The binder covered a helical patch on a DUF4157 domain-containing protein from Acidimicrobiia. Small glycine and alanine side chains lay in the middle of this surface, among leucines, a valine and aromatic rings, with a lysine and a glutamate at one end and arginines toward the other. All structures and binding effects described here came from computer prediction, not from experiment.

Target sequence: MTGLAGGGEGRSGRGGGRGRRRRWQPMWVERADDHVIWVGGPVPPGAAGWTLGSLVIVRRRFASHQLLLAHEAEHVRQWREKGVVGFLAWYLAGYLRGRLLGYNHGAAYRRIPAEIQADWRSRRATGMGATGSPCSG

Starting design, an 84-residue minibinder: MESSREKIWRLVDALENLSEKLEEAEDGSPEERRAVFTEGLAGVIKIIESFSEKDVAELASIITGDPEIIALFVEEFKKWKESR

In silico complex, binder last:
Amino acid sequence: MTGLAGGGEGRSGRGGGRGRRRRWQPMWVERADDHVIWVGGPVPPGAAGWTLGSLVIVRRRFASHQLLLAHEAEHVRQWREKGVVGFLAWYLAGYLRGRLLGYNHGAAYRRIPAEIQADWRSRRATGMGATGSPCSG
Amino acid sequence: MESSREKIWRLVDALENLSEKLEEAEDGSPEERRAVFTEGLAGVIKIIESFSEKDVAELASIITGDPEIIALFVEEFKKWKESR
Repeated sequence: MTGLAGGGEGRSGRGGGRGRRRRWQPMWVERADDHVIWVGGPVPPGAAGWTLGSLVIVRRRFASHQLLLAHEAEHVRQWREKGVVGFLAWYLAGYLRGRLLGYNHGAAYRRIPAEIQADWRSRRATGMGATGSPCSG
Repeated sequence: MESSREKIWRLVDALENLSEKLEEAEDGSPEERRAVFTEGLAGVIKIIESFSEKDVAELASIITGDPEIIALFVEEFKKWKESR
């Protein structure tokens, strides 16, 4: 007794016949109003993301992390406000000042004025307000 | 004789001043903005040019504890000074 196959295995199967969704791509780009987000691009060890001018780079697992993305977007604004040289000078001076005052790397990093400003601005932008606290702070 | 630490503090101050001057000049003419940039950057470079290899090693040691990376900073500084 012959049963009718409803179609070829490629037509009927959903569990095995589909190509991979874009979700498994190692990297992709998303656009915002004033910056571009490179998901899966190179990120320094120990960081979840970073910003170069109007380019935000984040690890894939942080692609939907709204507070982090807001934090990096505030760096976009800082780059624009200070210009390339102005921002780099401000950032490096803040880090070196913390280190010269005796803070270790993590403490000096958290005390960089640019990082403090980005944290404060991002909490305001996402509605975290004064009830939110810095993770390490 | 000025210590490495004192030279690094002058570098920090020069970097902060450059950033402040550029921000203050943002409403100025293009010529004014270029002058602030050029003078500020030249000031920073002049401080770096005054660094000895010991000063550079001290600066690098503030950033990293890895002696191989510190040696790379010193070597790149030597190359930079030779190219000037």

The binder's helix 1 ran along the patch. Its R5, I8 and W9 gathered around target L100, its V12 and L15 covered the area around target A93, and its S19 and L22 met target G86 and V85, respectively. Binder D13 and E16 formed salt bridges with target R97, as binder E23 did with target K82. Helix 2 contributed F37, and helix 3 contributed L59 and I62. This design served as the first lead.

## Mutant 1

With I8→E, E16→P and I62→E, predicted affinity fell sharply. No reliable complex emerged, so only the old contacts offered clues. Binder I8 had rested on target L100, E16 had paired with target R97, and I62 had lain against target R99. Charges replacing greasy side chains and a proline disrupting helix 1 were both plausible causes.

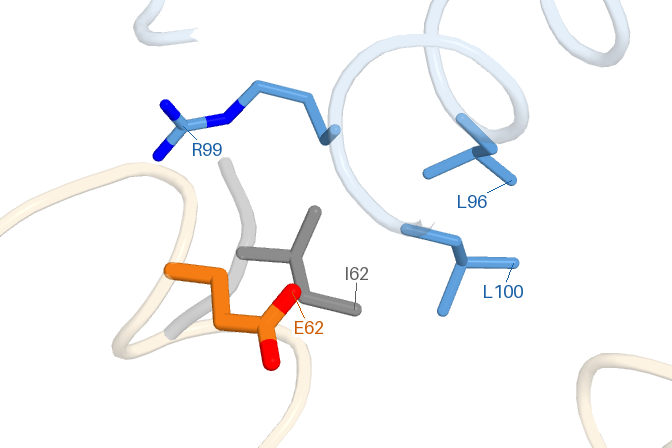
I62→E laid onto the earlier pose near target L96, R99 and L100, with the old side chain gray, the new one orange and target residues blue. Throughout, dashed lines are the polar contacts of just the one model drawn; a bond that most other predictions lack is treated as absent in the text.

## Mutant 2

L15→I, L18→F and E26→Y had a negative predicted effect. In helix 1, I15 kept target A89 and A93 but lost L92, perhaps because isoleucine branches closer to the backbone than leucine. F18 now packed against target V85, Y26 in the loop against target E81, and binder E23 against target K82, yet the added contact brought no net gain.

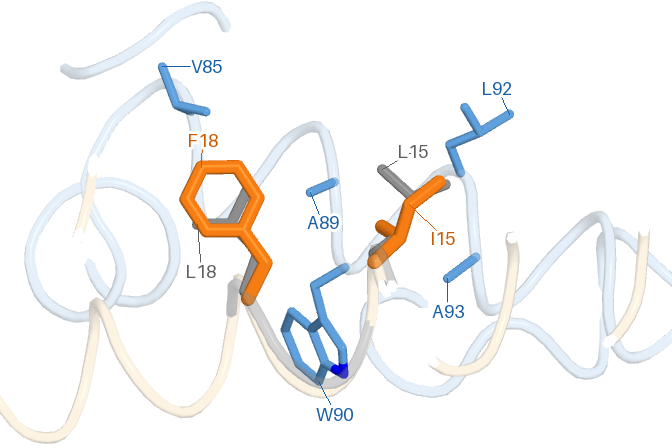
L15→I and L18→F beside target V85, A89, L92 and A93.

## Mutant 3

Computed binding went far down with L18→I, S19→D and L22→V, all in helix 1. The binder could not be placed with confidence. S19 had hydrogen-bonded to the backbone of target G86 and nestled against target W90, a spot that may have been too tight for a carboxylate. The other mutations, both near target V85, introduced beta-branched residues, which suit helices less well than leucine.

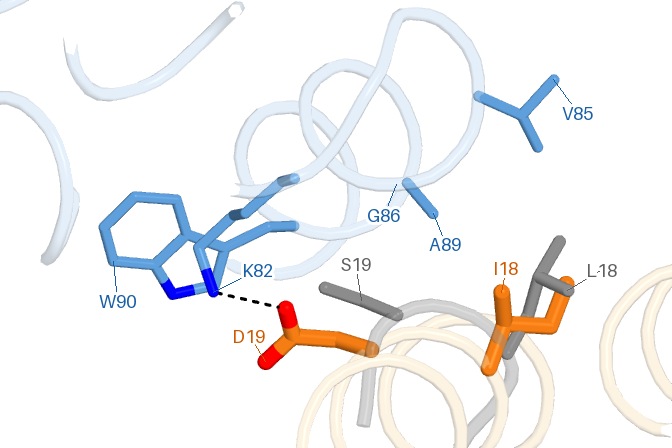
S19→D and L18→I near target V85, G86, A89 and W90.

## Mutant 4

R5→D, V12→I and L22→I lowered predicted affinity. D5 lost the hydrogen bond that arginine's long side chain had made to the backbone of target L100, and I22 slipped off target V85. Meanwhile, I12 added target R97 and L100 to its packing on A93 and L96, binder S19 bonded to target K82, and binder I62 reached target L96. The losses apparently outweighed these gains.

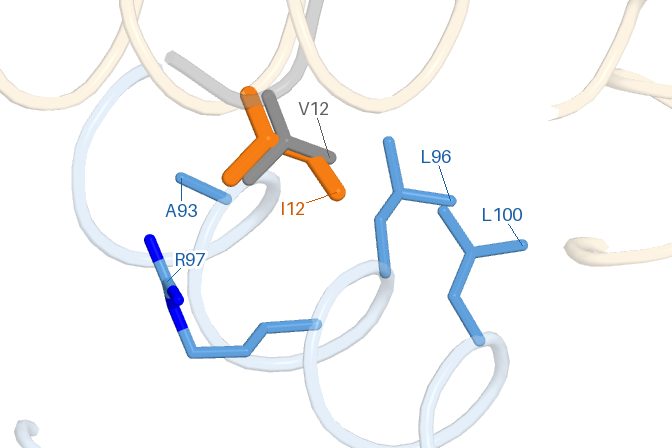
V12→I among target A93, L96, R97 and L100.

## Mutant 5

The predicted effect of R5→F, L15→E and L22→M was strongly negative, and the docking was uncertain. Binder L15 had covered target A89, L92 and A93, none of whose side chains could compensate a buried charge. Phenylalanine also could not replace R5's hydrogen bond, so the cause remained ambiguous.

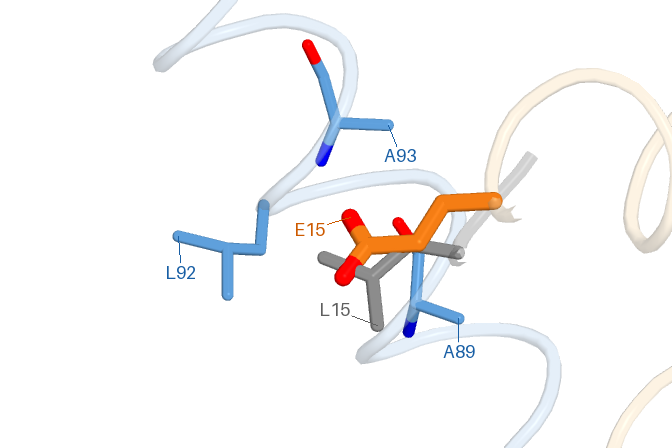
L15→E facing target A89, L92 and A93.

## Mutant 6

R5→V, V12→R and E26→I sent computed binding steeply down, leaving no dependable pose. Binder V12 had fitted against target A93 and L96, where an arginine would probably be crowded and close to the like charge of target R97. Valine at position 5 also removed a hydrogen-bond donor, while E26 had only grazed target E81.

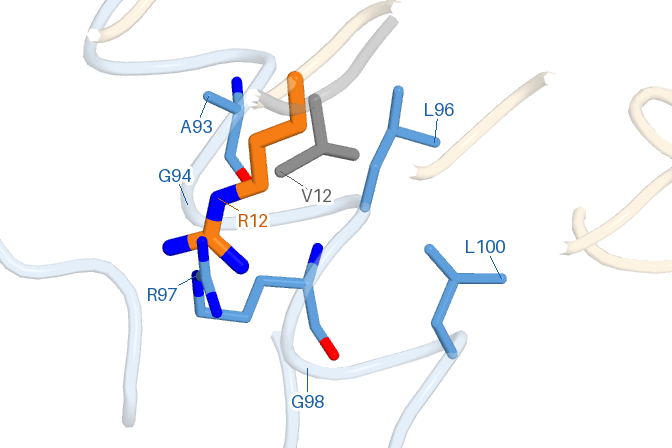
V12→R laid onto the earlier pose near target A93, L96, R97 and L100.

## Mutant 7

Predicted affinity dropped a long way for I8→V, W9→R and S19→N. No trustworthy arrangement was found. The ring of binder W9 had spanned target R97, L100 and L101, and arginine exchanged that broad surface for a potentially repulsive charge. Valine offered less to target L100, and asparagine needed more room beside target G86.

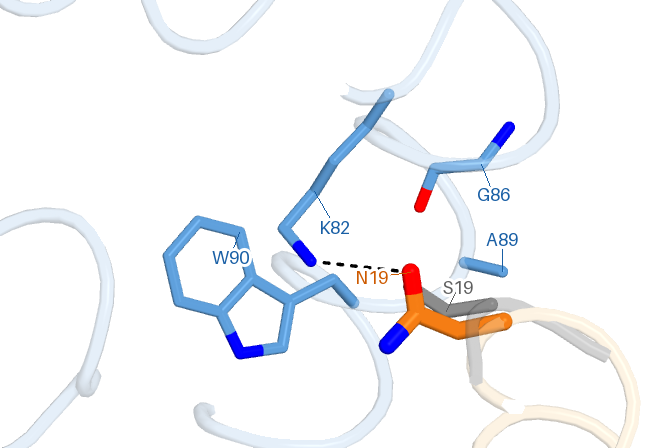
S19→N near target K82, G86, A89 and W90.

## Mutant 8

I8→Y, L15→F and L22→R had a large negative predicted effect, with the binder's position unresolved. Its I8, L15 and L22 had made nonpolar contacts with target L100, the area around A89, and V85, respectively. Rigid rings may have held the helices apart, and R22 would have brought positive charge near target K82.

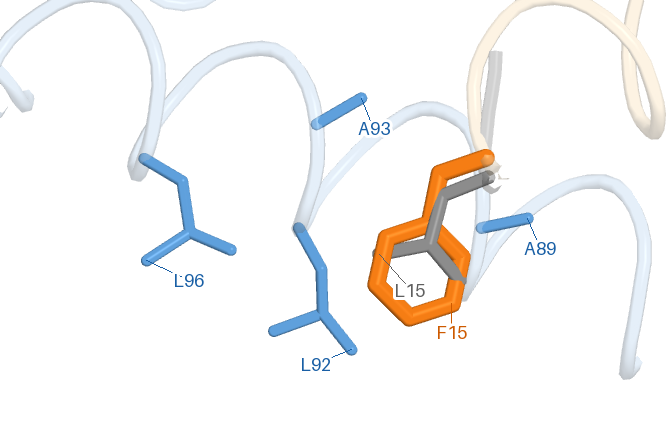
L15→F opposite target A89, L92, A93 and L96.

## Mutant 9

For W9→M, L22→Y and I62→E, computed binding went down heavily. Again no convincing complex formed. Methionine lacked the flat face that binder W9 had presented to target R97, L100 and L101, and tyrosine added bulk by target V85. Glutamate at position 62 might have paired with target R99, but neither mutant carrying it suggested a benefit.

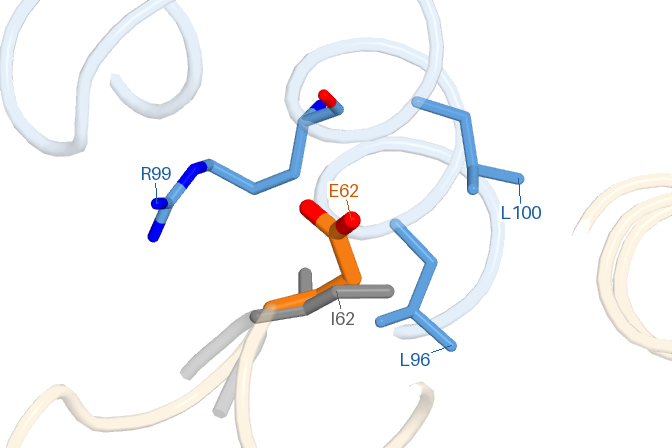
I62→E beside target L96, R99 and L100.

## Mutant 10

With L22→G, F37→Q and I63→K, predicted affinity rose. G22 made no lasting contact, Q37 in helix 2 still lay against target V85, and K63 in helix 3 settled on target Y95. Elsewhere, binder L18 packed on target A89, S19 hydrogen-bonded to target K82, and R33 bonded to the backbone of target E81.

Removing bulk near target V85 may have let the binder sit closer, though no single mutation could be credited. This became the current lead, with all three mutations carried forward.

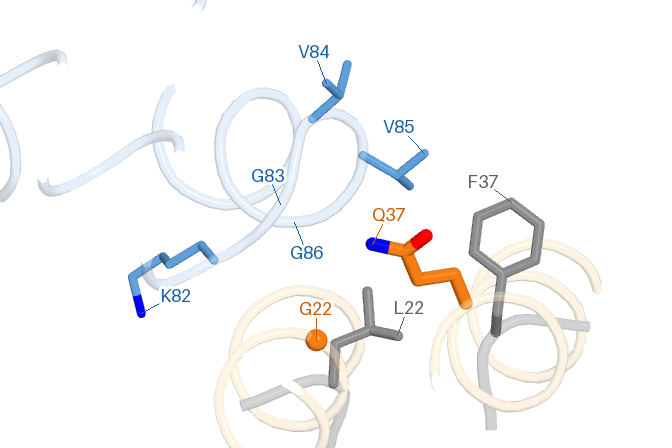
F37→Q and L22→G near target K82, V85 and G86.

## Mutant 11

R5→K, L18→D and I62→L cut predicted affinity severely relative to the new lead. K5 lost the hydrogen bond to target L100, D18 withdrew from target V85 and only brushed A89, and binder R33 let go of target E81. L62 kept its packing and added a backbone hydrogen bond to target Y95. A short acid facing a nonpolar surface was one likely liability.

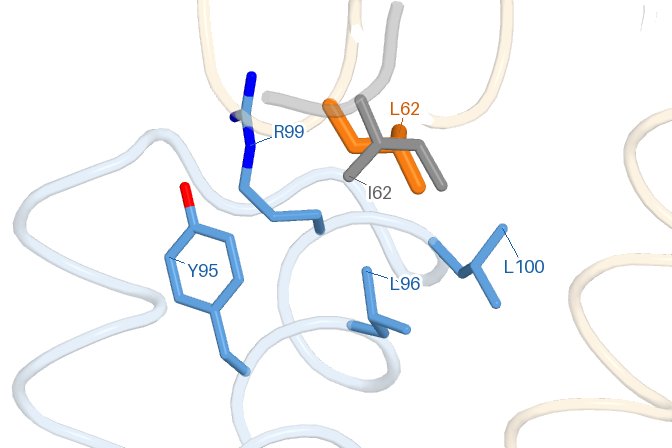
I62→L with target Y95, L96, R99 and L100.

## Mutant 12

The combination of L15→I, G22→D and E26→W was strongly negative for predicted binding and gave no credible pose. Isoleucine at position 15 had already lost touch with target L92 in mutant 2. Here it came with a charge in the space left by glycine and a large ring near target E81, either of which could have added strain.

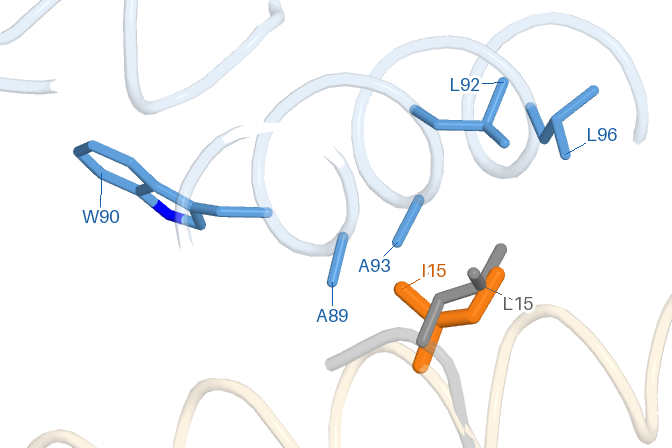
L15→I near target A89, L92, A93 and L96.

## Mutant 13

R5→N, E16→D and K63→I left computed binding essentially unchanged, and the current lead stayed. D16 kept the salt bridge to target R97 but no longer packed on A93. N5 lost the hydrogen bond to target L100, and I63 left target Y95 for a faint contact with L96. The contacts did not explain why these losses cost so little, but R5's bond was evidently not essential here.

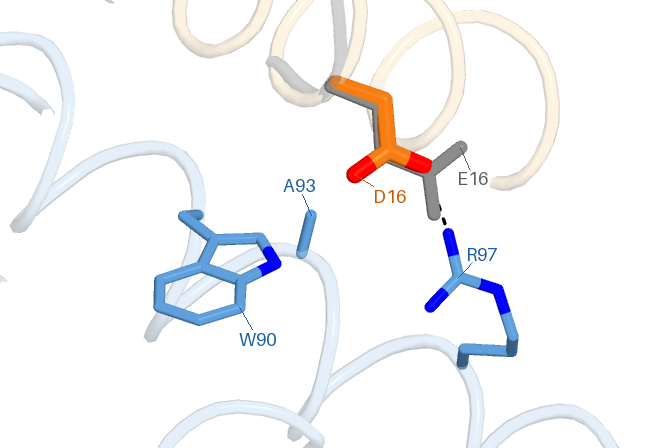
E16→D beside target W90, A93 and R97.

## Mutant 14

The predicted effect of V12→I, E16→D and G22→A was about neutral, so none was kept. I12 extended to target L100, A22 met target K82, and binder L41 reached target V85. D16 again held target R97 while giving up A93, and binder R33 lost its bond to target E81. Gains and losses may have cancelled.

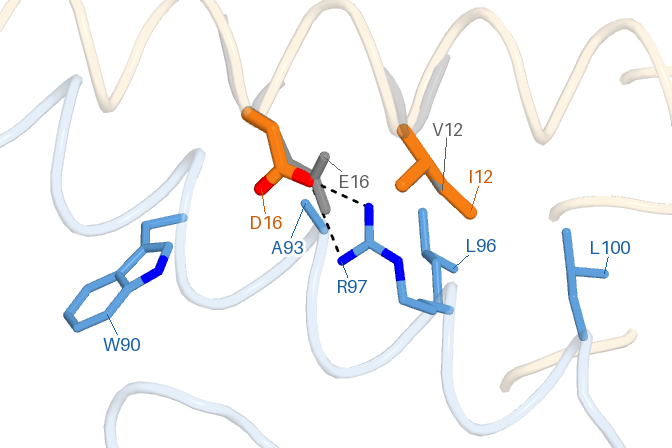
V12→I and E16→D near target A93, L96, R97 and L100.

## Mutant 15

Computed binding went up with V12→I, L18→R and K63→I. I12 covered the same target residues as valine had (A93, L96 and R97), and the restored I63 packed on target L96. R18 lay against target V85 and A89, presumably through the nonpolar stem of its side chain. Binder S19 and R33 lost their hydrogen bonds to target K82 and E81.

Better nonpolar fit could have accounted for the gain. Only L18→R had not appeared in a neutral mutant, but it was never tested alone. All three mutations were carried into the new lead.

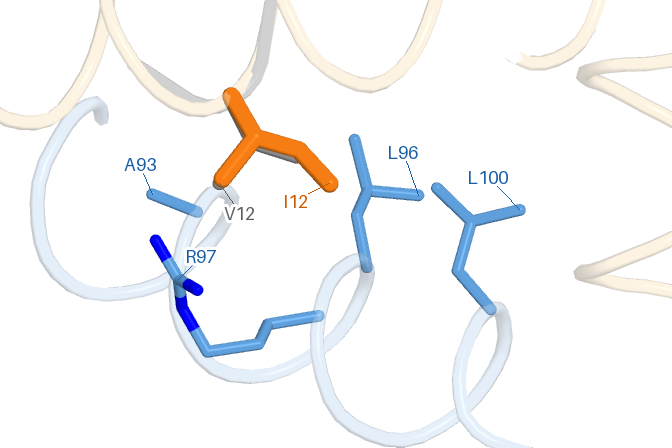
V12→I against target A93, L96, R97 and L100.

## Mutant 16

R5→W, I12→W and L15→W caused a steep fall in predicted affinity. The complex could not be modelled reliably. Binder I12 and L15 had sat directly over target A93 and its neighbors, probably with too little space for tryptophans. W5 also replaced the arginine that had bonded to target L100.

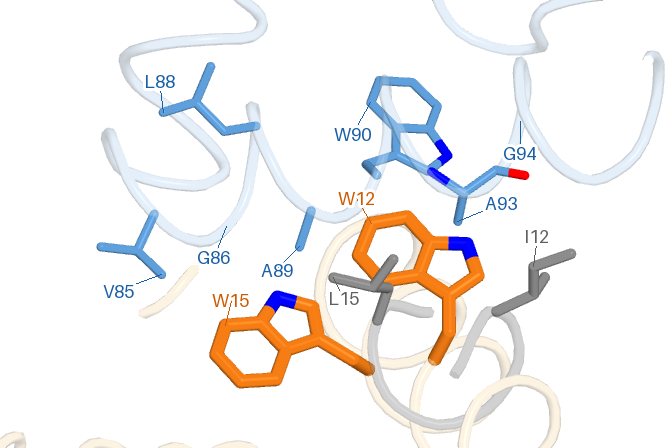
I12→W and L15→W laid onto the earlier pose near target A89, W90 and A93.

## Mutant 17

In helix 3, L59→T, I62→R and I63→M had a strongly negative predicted effect, and no well-defined pose remained. Binder L59 and I63 had packed on target L96, and I62 on target R99 and L100. Threonine offered less nonpolar surface, while arginine would have faced the positive charge of target R99.

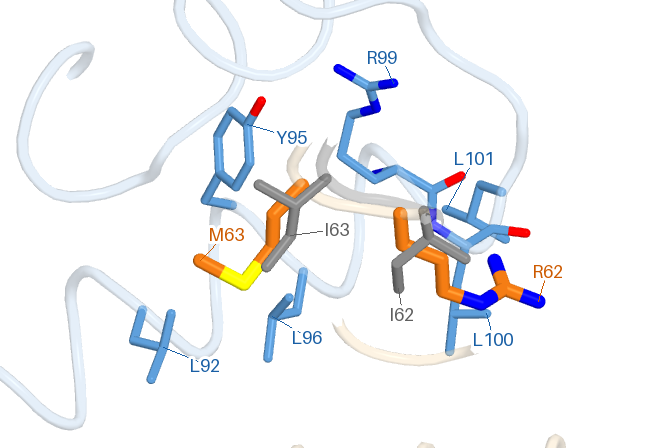
I62→R and I63→M laid onto the earlier pose near target Y95, L96, R99 and L100.

## Mutant 18

Predicted affinity fell far below the current lead with I8→F, L15→F and E16→R. The binding mode was uncertain. Reversing the charge at position 16 would have turned a salt bridge with target R97 into repulsion, and the rings may have crowded the sites at target L100 and A89.

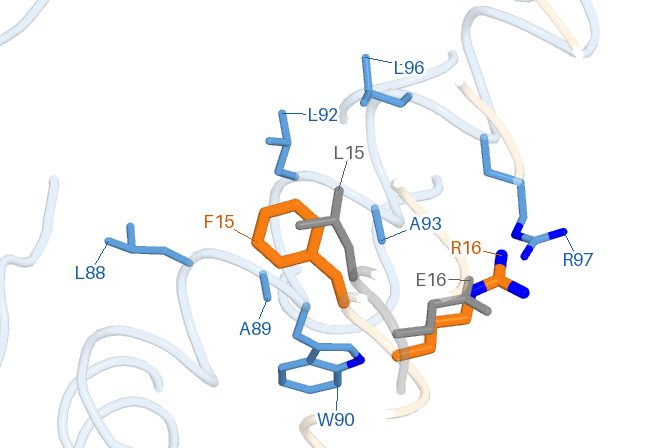
L15→F and E16→R laid onto the earlier pose near target A89, L92, A93 and R97.

## The overall result

The best design was mutant 15, which differed from the start by V12→I, L18→R, L22→G and F37→Q. Its predicted binding was far better than the starting design's, and its interface was modelled with confidence.

Final sequence: MESSREKIWRLIDALENRSEKGEEAEDGSPEERRAVQTEGLAGVIKIIESFSEKDVAELASIITGDPEIIALFVEEFKKWKESR

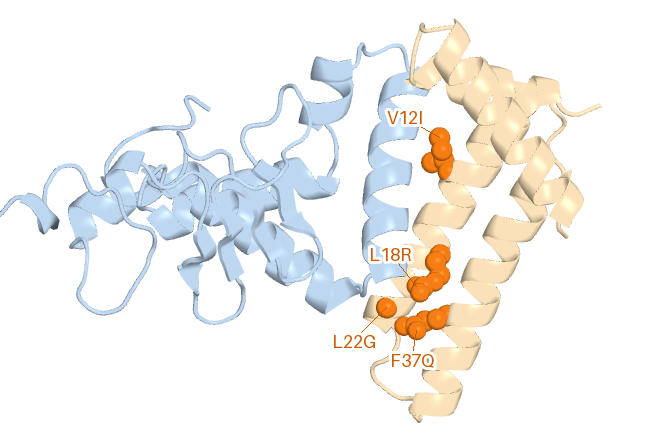
The whole final complex, with the target pale blue, the binder pale orange and the side chains that differ from the start as orange spheres.

Because mutations always came in groups, preferences at individual positions remained inferences. The predictions favored medium aliphatic side chains at the center of binder helix 1: isoleucine or valine at 12 and leucine at 15, covering target A89, L92, A93 and L96. They also favored keeping binder I8 and W9 around target L100, and L59, I62 and I63 along target L96, R99 and L100.

Around that core, the preferred designs had acids at binder 13 and 16 for target R97 and at 23 for target K82, plus a small serine at 19 against target G86. Near target V85, they combined leucine or arginine at 18 with glycine or alanine at 22 and glutamine at 37. Arginine at 5 was retained, although asparagine was tolerated in one combination.

The predictions argued against aromatic rings at binder 8, 12 and 15, charges at 8, 12, 15 and 62, short acids at 18 and 19, proline in the middle of helix 1, and positive side chains facing target R97.